# Point mutations in a nanobody designed against PqqD

The target is the pyrroloquinoline quinone biosynthesis peptide chaperone PqqD from Alphaproteobacteria.

Target sequence: MTALRERAVVSLRSVPSLPKHVRIQYDPLRQAFAVLSPEKIFWPNDVSLDILRRCDGRSTVGDIIAGLAADYEAEQEAVATDVIAFLQEWSDKLLVRL

Starting nanobody, numbered sequentially along the chain: EVQLVESGGGLVQPGGSLRLSCAASGFVLSFYDVHWVRQAPGKGLEWIGRITTRGTTNYAPSLKSLVTISRDNSKNTLYLQMNSLRAEDTATYYCVRASMMDGGGGFDHWGQGTTVTVSS

Backbone model:
């Protein structure tokens, strides 16, 4: 699958989505959301979950950054740095499609 | 550039108190779980505690009554308050950022540390 794949690079115009093999699922025993993939379970923090919920295949990364900056009352440039780094890492692990 | 810079270490007498600071730059501090760990001379790393993105704190059971972690988002700075210090608290103290991807065990950035010496 990945042997010939070039790295997808996050840009403000990217429109991220979750692949079908990746699911966000609430675990009532841990009272936390997990991200389930075929090979591993991840336990992202609340902000990363907010980012992932906005990866709907319709919003650009720029839209996601603006929404989070407003919701968290944070500087948009600083939020951009964190959101782009997060999405790049998840894309590199094939957990987010750009 | 992501940076974590600890400060506030030094020489303190037994029974004293000290507040360490961790100044964060290059990222929004409240977007990450952030931990304090320490390493006494010649020993392994010891986890002290953490503050979550929501501001919830958790501490090592042996230190729970002696330490407090807090965060000032307006200064992008994390604090560790330590009370009733003893010689065994002599260590280098690090603030450490957890990965957003897996906050349960993945540390992606470390500060350089600040040294606390508890001595009479």
């Amino acid at each position: 699958m990945t042997a010939l794949r070039e790295r997808a690079v996050v840009s403000l115009r990217s429109v991220p989505s979750l692949p079908k093999h990746v699911r966000i699922q609430y675990d009532p025993l841990r009272q936390a959301f997990a991200v389930l993939s075929p090979e591993k379970i991840f336990w992202p923090n609340d902000v990363s979950l907010d980012i992932l919920r906005r990866c709907d295949g319709r919003s650009t990364v720029g839209d996601i950054i603006a929404g989070l900056a407003a919701d968290y009352e944070a500087e948009q440039e600083a939020v951009a740095t964190d959101v782009i780094a997060f999405l790049q890492e998840w894309s590199d692990k094939l957990l987010v499609r750009l | 550039e992501v940076q974590l810079v600890e400060s506030g270490g030094g020489l303190v007498q037994p029974g004293g108190s000290l507040r360490l600071s961790c100044a964060a730059s290059g990222f929004v501090l409240s977007f990450y779980d952030v931990h304090w760990v320490r390493q006494a001379p010649g020993k392994g790393l010891e986890w002290i505690g953490r503050i979550t993105t929501r501001g919830t704190t958790n501490y090592a059971p042996s230190l729970k009554s002696l330490v407090t972690i807090s965060r000032d988002n307006s200064k992008n700075t994390l604090y560790l308050q330590m009370n009733s210090l003893r010689a065994e608290d002599t260590a280098t103290y690090y603030c450490v950022r957890a990965s957003m991807m897996d906050g349960g065990g993945g540390f992606d950035h470390w500060g350089q540390g600040t040294t606390v010496t508890v001595s009479s």

All structures and binding effects described here are predicted by computation, and none is an experimental measurement.

## 1. V28I

V28I, in CDR1 of the binder, leaves predicted binding essentially unchanged. Valine rests against target A78 and hydrogen-bonds through its backbone to target D82. Isoleucine keeps both interactions and also reaches target V79, but one extra carbon apparently adds too little to matter. The starting design remains the template, the best design so far and the basis for the next mutation.

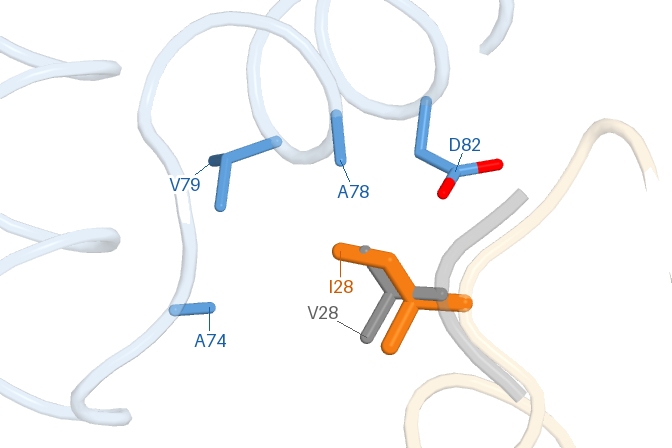
V28I beside target A78, V79 and D82, with the old side chain in gray, the new one in orange and target residues in blue. Only one of the repeated predictions is pictured each time, with dashes for its possible hydrogen bonds; the text follows the consensus of the predictions, so the two can differ.

## 2. D33L

The CDR1 mutation D33L is predicted to weaken binding. Aspartate only grazes target N45, whereas leucine packs against it. However, binder M100 loses its backbone-to-backbone hydrogen bond with the same asparagine, suggesting that the new contact disturbs a more useful one. The template keeps D33.

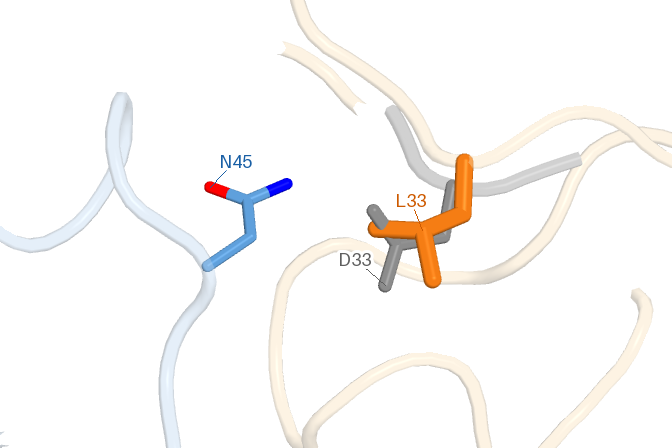
D33L next to target N45.

## 3. V28K

Predicted binding is reduced by V28K. The backbone hydrogen bond to target D82 survives, but the contact with target A78 disappears, and lysine forms no salt bridge with the nearby aspartate. A charged side chain seems poorly matched to this small nonpolar patch, and the mutation is discarded.

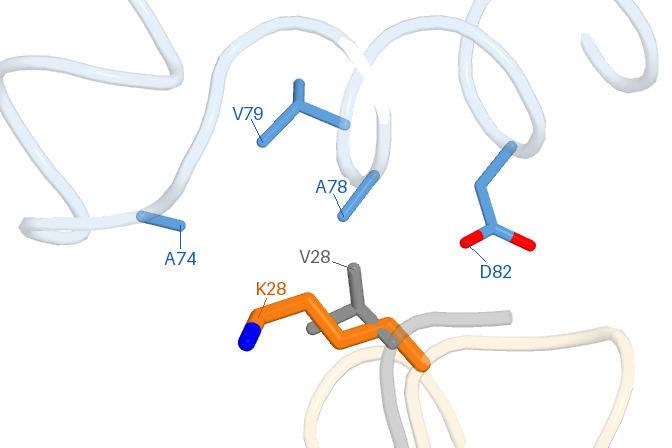
V28K with target A74, A78, V79 and D82.

## 4. Y32L

Y32L, also in CDR1, lowers predicted binding. Tyrosine hydrogen-bonds to target D82, while leucine has no polar side-chain group and merely brushes target N45. The effects extend to CDR3, where binder M100 loses its backbone bond to target N45 and its packing against target V47 and S48. A new hydrogen bond from binder D102 to the backbone of target W43 apparently fails to compensate. The template retains Y32.

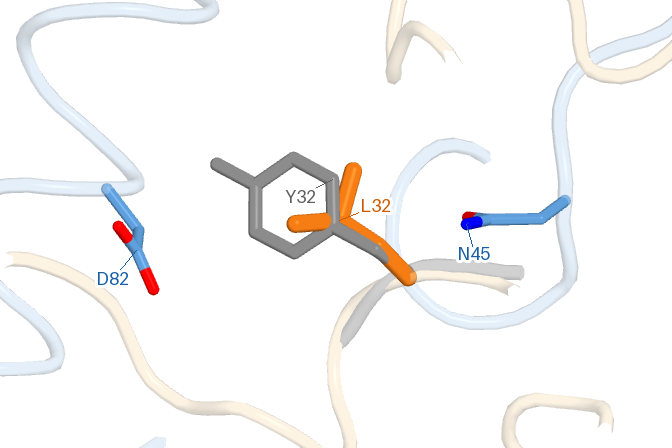
Y32L near target N45 and D82.

## 5. F31Y

F31Y is predicted to weaken binding severely. In the template, this CDR1 phenylalanine sits among target V47, Y72, V79 and D82, with its backbone hydrogen-bonded to target N45. The variant cannot be placed reliably on the target, so its contacts are unknown. One plausible reading is that the largely nonpolar pocket cannot accommodate an added hydroxyl. Phenylalanine stays.

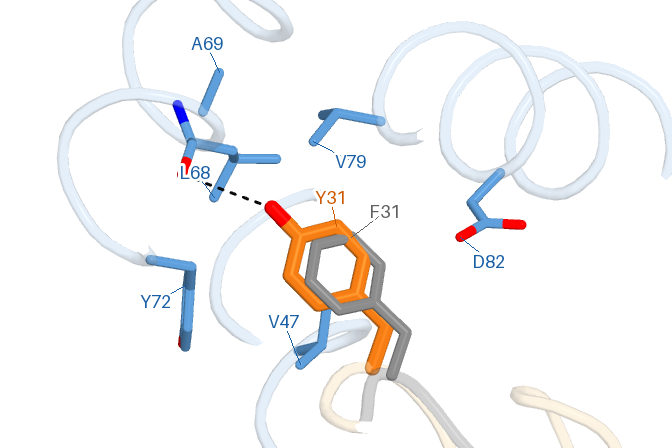
F31Y among target V47, L68, A69, Y72, V79 and D82.

## 6. V28F

With V28F, predicted binding is improved. The backbone bond to target D82 persists, and the ring lies against target A74 and V79, where valine contacted target A78. The broader hydrophobic side chain probably covers this patch more fully than either valine or isoleucine. V28F is carried forward in the new template.

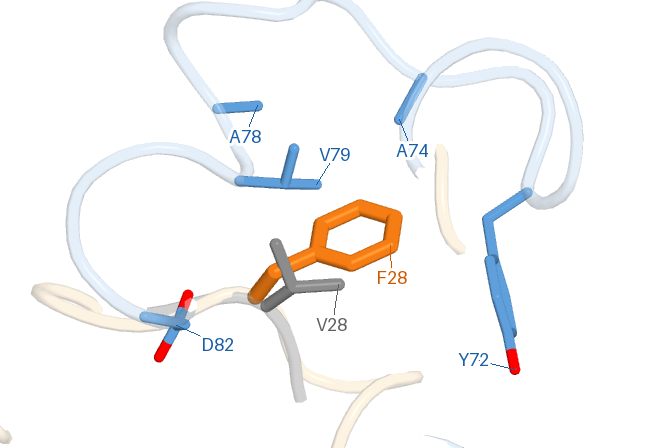
V28F alongside target Y72, A74, A78, V79 and D82.

## 7. D102E

In CDR3, D102E makes no appreciable difference to predicted binding. Aspartate and glutamate each make only glancing contact with target W43. Lengthening the side chain preserves the charge and finds no new partner, which is consistent with a peripheral position. The template is unchanged.

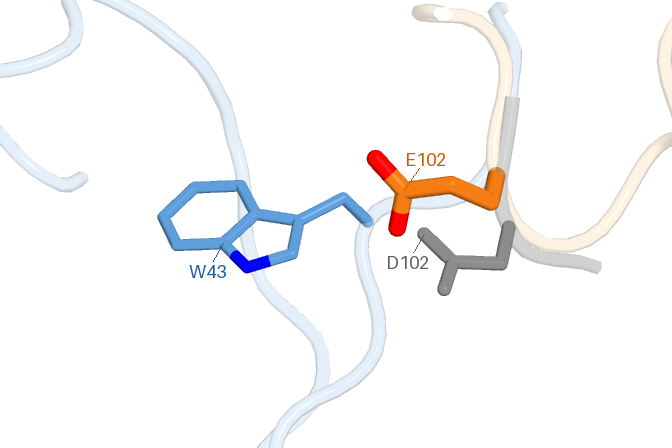
D102E beside target W43.

## 8. Y32R

Y32R causes a large drop in predicted binding. The template's tyrosine both hydrogen-bonds to target D82 and packs against it. Arginine could in principle pair with that carboxylate, yet the variant yields no dependable model of the complex. Together with Y32L, this suggests that the site prefers a rigid ring with a polar tip over hydrophobicity or positive charge alone. The mutation is not kept.

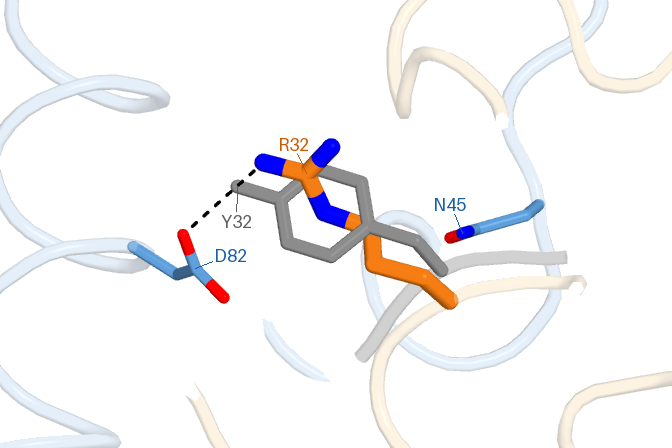
Y32R with target N45 and D82.

## 9. F28T

F28T is predicted to weaken binding. Threonine retains the backbone hydrogen bond to target D82 and adds a side-chain bond to it, but gives up the ring's contacts with target A74 and V79. Nonpolar coverage appears to be worth more here than the extra polar interaction, so F28 remains in the template.

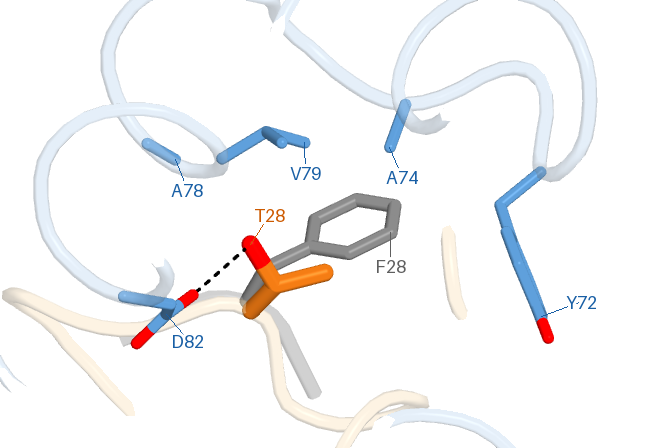
F28T near target Y72, A74, A78, V79 and D82.

## 10. F27L

Predicted binding is about the same after the CDR1 mutation F27L. Either side chain makes only marginal contact with target D82. The neighboring binder residue F28 picks up a contact with target A78, without evident benefit. Position 27 seems to contribute little directly to the interface, and the mutation is not adopted.

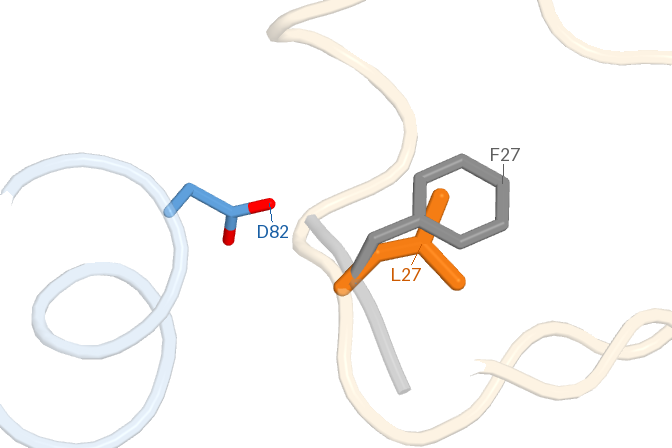
F27L next to target D82.

## 11. M101Y

M101Y, in CDR3, has little effect on predicted binding. Methionine lies against target F42, E89, W90 and K93. Tyrosine keeps these partners, extends to target P44 and F86, and adds a hydrogen bond to target E89 and a backbone-to-backbone bond with target W43. Binder T53 meanwhile loses contact with target N45. The contacts do not readily explain why so many additions bring no gain. The template keeps M101.

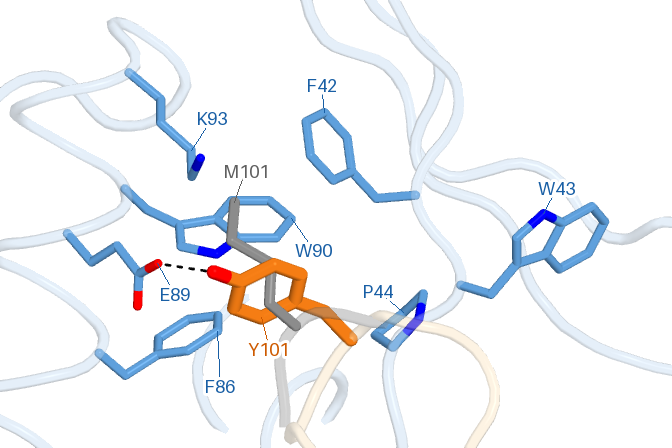
M101Y among target F42, W43, P44, F86, E89, W90 and K93.

## 12. D33L

Repeated on the V28F template, D33L again reduces predicted binding. As before, leucine turns a slight touch on target N45 into full packing, but this time binder R54 loses its packing against target D46. In both backgrounds the gain at position 33 comes with a loss elsewhere, so leucine may be displacing neighboring interactions. Aspartate is retained.

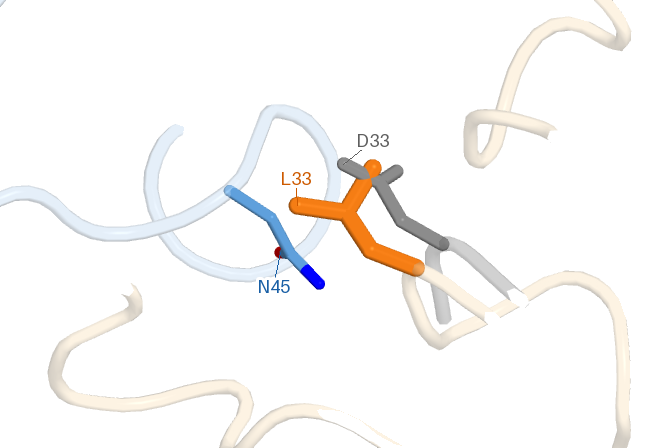
D33L in the V28F background, with target N45.

## 13. F31S

Predicted binding falls sharply with F31S. Serine removes the ring that contacts target V47, Y72, V79 and D82, and no trustworthy bound arrangement emerges. Since a much smaller residue and a slightly larger one, both more polar, each fare badly, the pocket appears to need a closely fitting hydrophobic group. The template is left as it is.

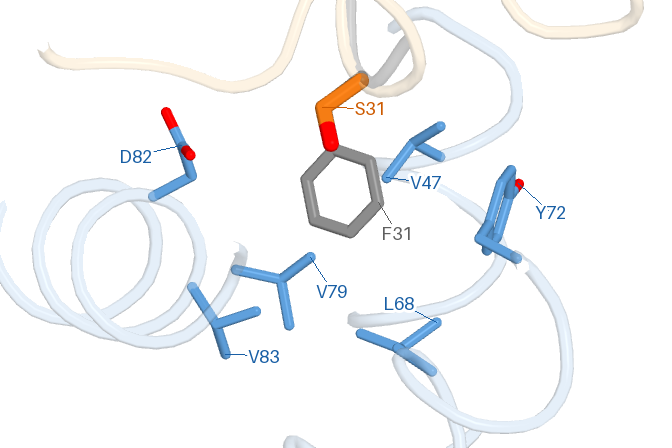
F31S, superimposed on the template's pose, with target V47, L68, Y72, V79, D82 and V83.

## 14. M100Q

The CDR3 mutation M100Q is predicted to weaken binding. Methionine packs against target N45, V47, S48 and F86, while its backbone hydrogen-bonds to target N45 and S48. Glutamine preserves the backbone bonds and adds a side-chain bond to target S48, but its packing shrinks to target N45 alone. Binder Y32 also stops packing against target D82. As with F28T, a hydrogen bond seems a poor exchange for nonpolar contact, and M100 stays.

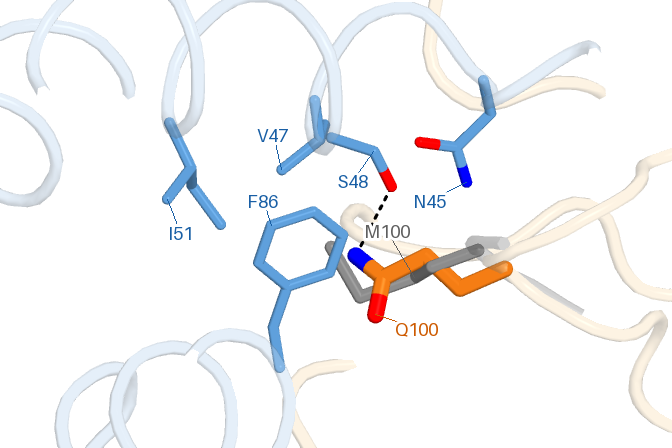
M100Q beside target N45, V47, S48, I51 and F86.

## 15. M101S

M101S is predicted to strengthen binding. Serine gives up methionine's packing against target F42, E89 and K93, stays in contact with target W90, and hydrogen-bonds to both E89 and W90. Binder D102 also gains a hydrogen bond to the backbone of target W43. A short hydroxyl-bearing side chain may satisfy these polar groups while letting the loop settle more easily than methionine or tyrosine does. The template becomes V28F/M101S.

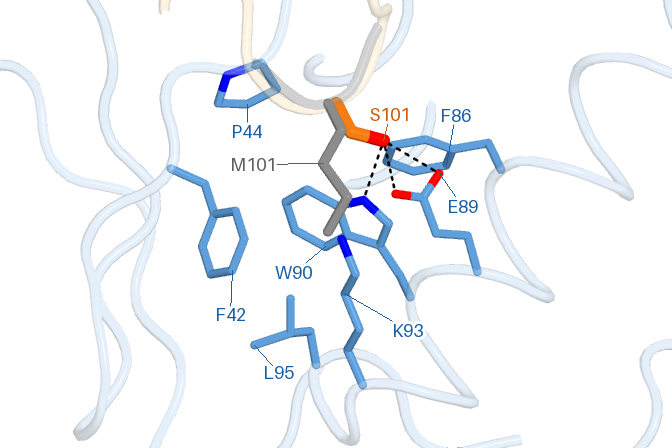
M101S with target F42, P44, F86, E89, W90 and K93.

## 16. T53R

T53R, in CDR2, greatly reduces predicted binding. Threonine fits against target N45 and V47, whereas the position of the arginine variant on the target is too uncertain to assign contacts. The long, charged side chain may be too bulky for this spot, despite the nearby acidic target residue D46. The mutation is dropped.

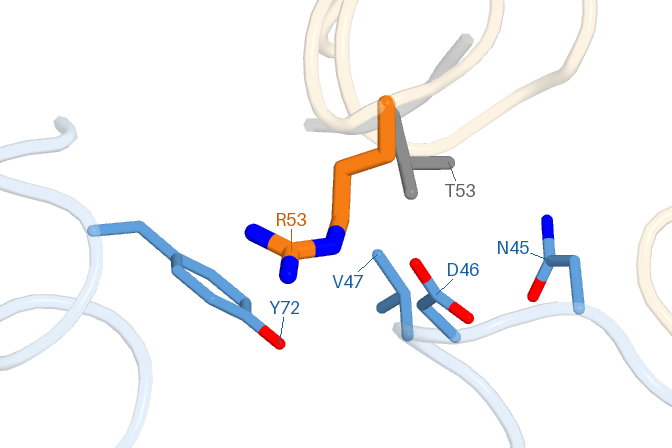
T53R near target N45, D46, V47 and Y72.

## 17. G103P

Predicted binding is improved by G103P in CDR3. Glycine forms a backbone-to-backbone hydrogen bond with target W43, which proline replaces with packing against target P44 and N45. Binder D102 also loses its bond to target W43, and binder M100 no longer packs against target S48. The new ring contacts, perhaps helped by stiffening of a glycine-rich loop, appear to outweigh these losses. G103P joins the template.

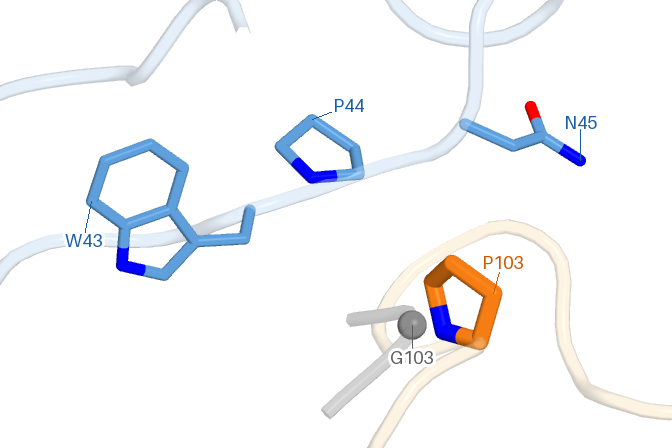
G103P alongside target W43, P44 and N45.

## 18. S101Y

S101Y is predicted to weaken binding substantially. Tyrosine packs against target F86, E89 and W90 and keeps a hydrogen bond to E89, but lacks serine's bond to W90. Binder P103 shifts from target P44 and N45 to target W43, and binder M100 loses its packing against target N45. Tyrosine is neutral relative to methionine in trial 11, so the large penalty probably reflects both the loss of a favorable serine and a proline-containing loop less able to absorb bulk. Serine is kept.

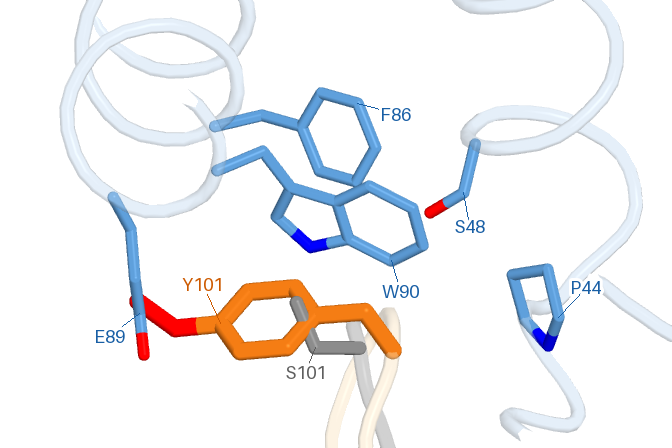
S101Y among target P44, S48, F86, E89 and W90.

## Final design and interface preferences

The best design overall is V28F/M101S/G103P. Its predicted binding is much stronger than that of the starting nanobody, and its interface is modelled with confidence.

Final sequence: EVQLVESGGGLVQPGGSLRLSCAASGFFLSFYDVHWVRQAPGKGLEWIGRITTRGTTNYAPSLKSLVTISRDNSKNTLYLQMNSLRAEDTATYYCVRASMSDPGGGFDHWGQGTTVTVSS

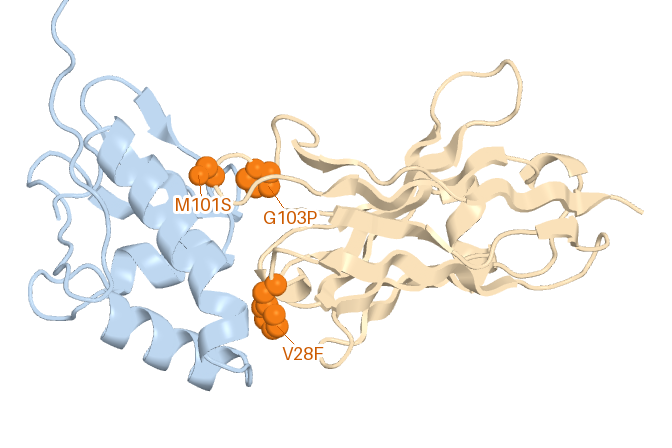
The final complex, with the target in pale blue, the binder in pale orange and the side chains changed by V28F/M101S/G103P as orange spheres.

The predictions favor a binder that covers the target's nonpolar surface with well-fitted hydrophobic side chains. Binder F31 occupies the pocket formed by target V47, Y72, V79 and D82, binder F28 covers target A74, A78 and V79, and binder M100 lies against target N45, V47 and F86. The backbones of these residues also supply hydrogen bonds to target N45, S48 and D82.

Around this core, the preferred binder residues are tyrosine at 32 for target D82, a compact threonine at 53 against target N45 and V47, serine at 101 for target E89 and W90, and proline at 103 against target P44 and N45. Binder R54 forms salt bridges with target D46 and D50 in the final model, although no trial tests its importance. Binder positions 27 and 102 tolerate the conservative changes tried, without gain.

The predictions argue against polar or charged replacements at binder positions 28, 31 and 100, leucine or arginine at 32, leucine at 33, arginine at 53, and tyrosine at 101 alongside P103. Added contacts alone are a poor guide, because several mutations gain a local interaction while disturbing others, especially those around target N45.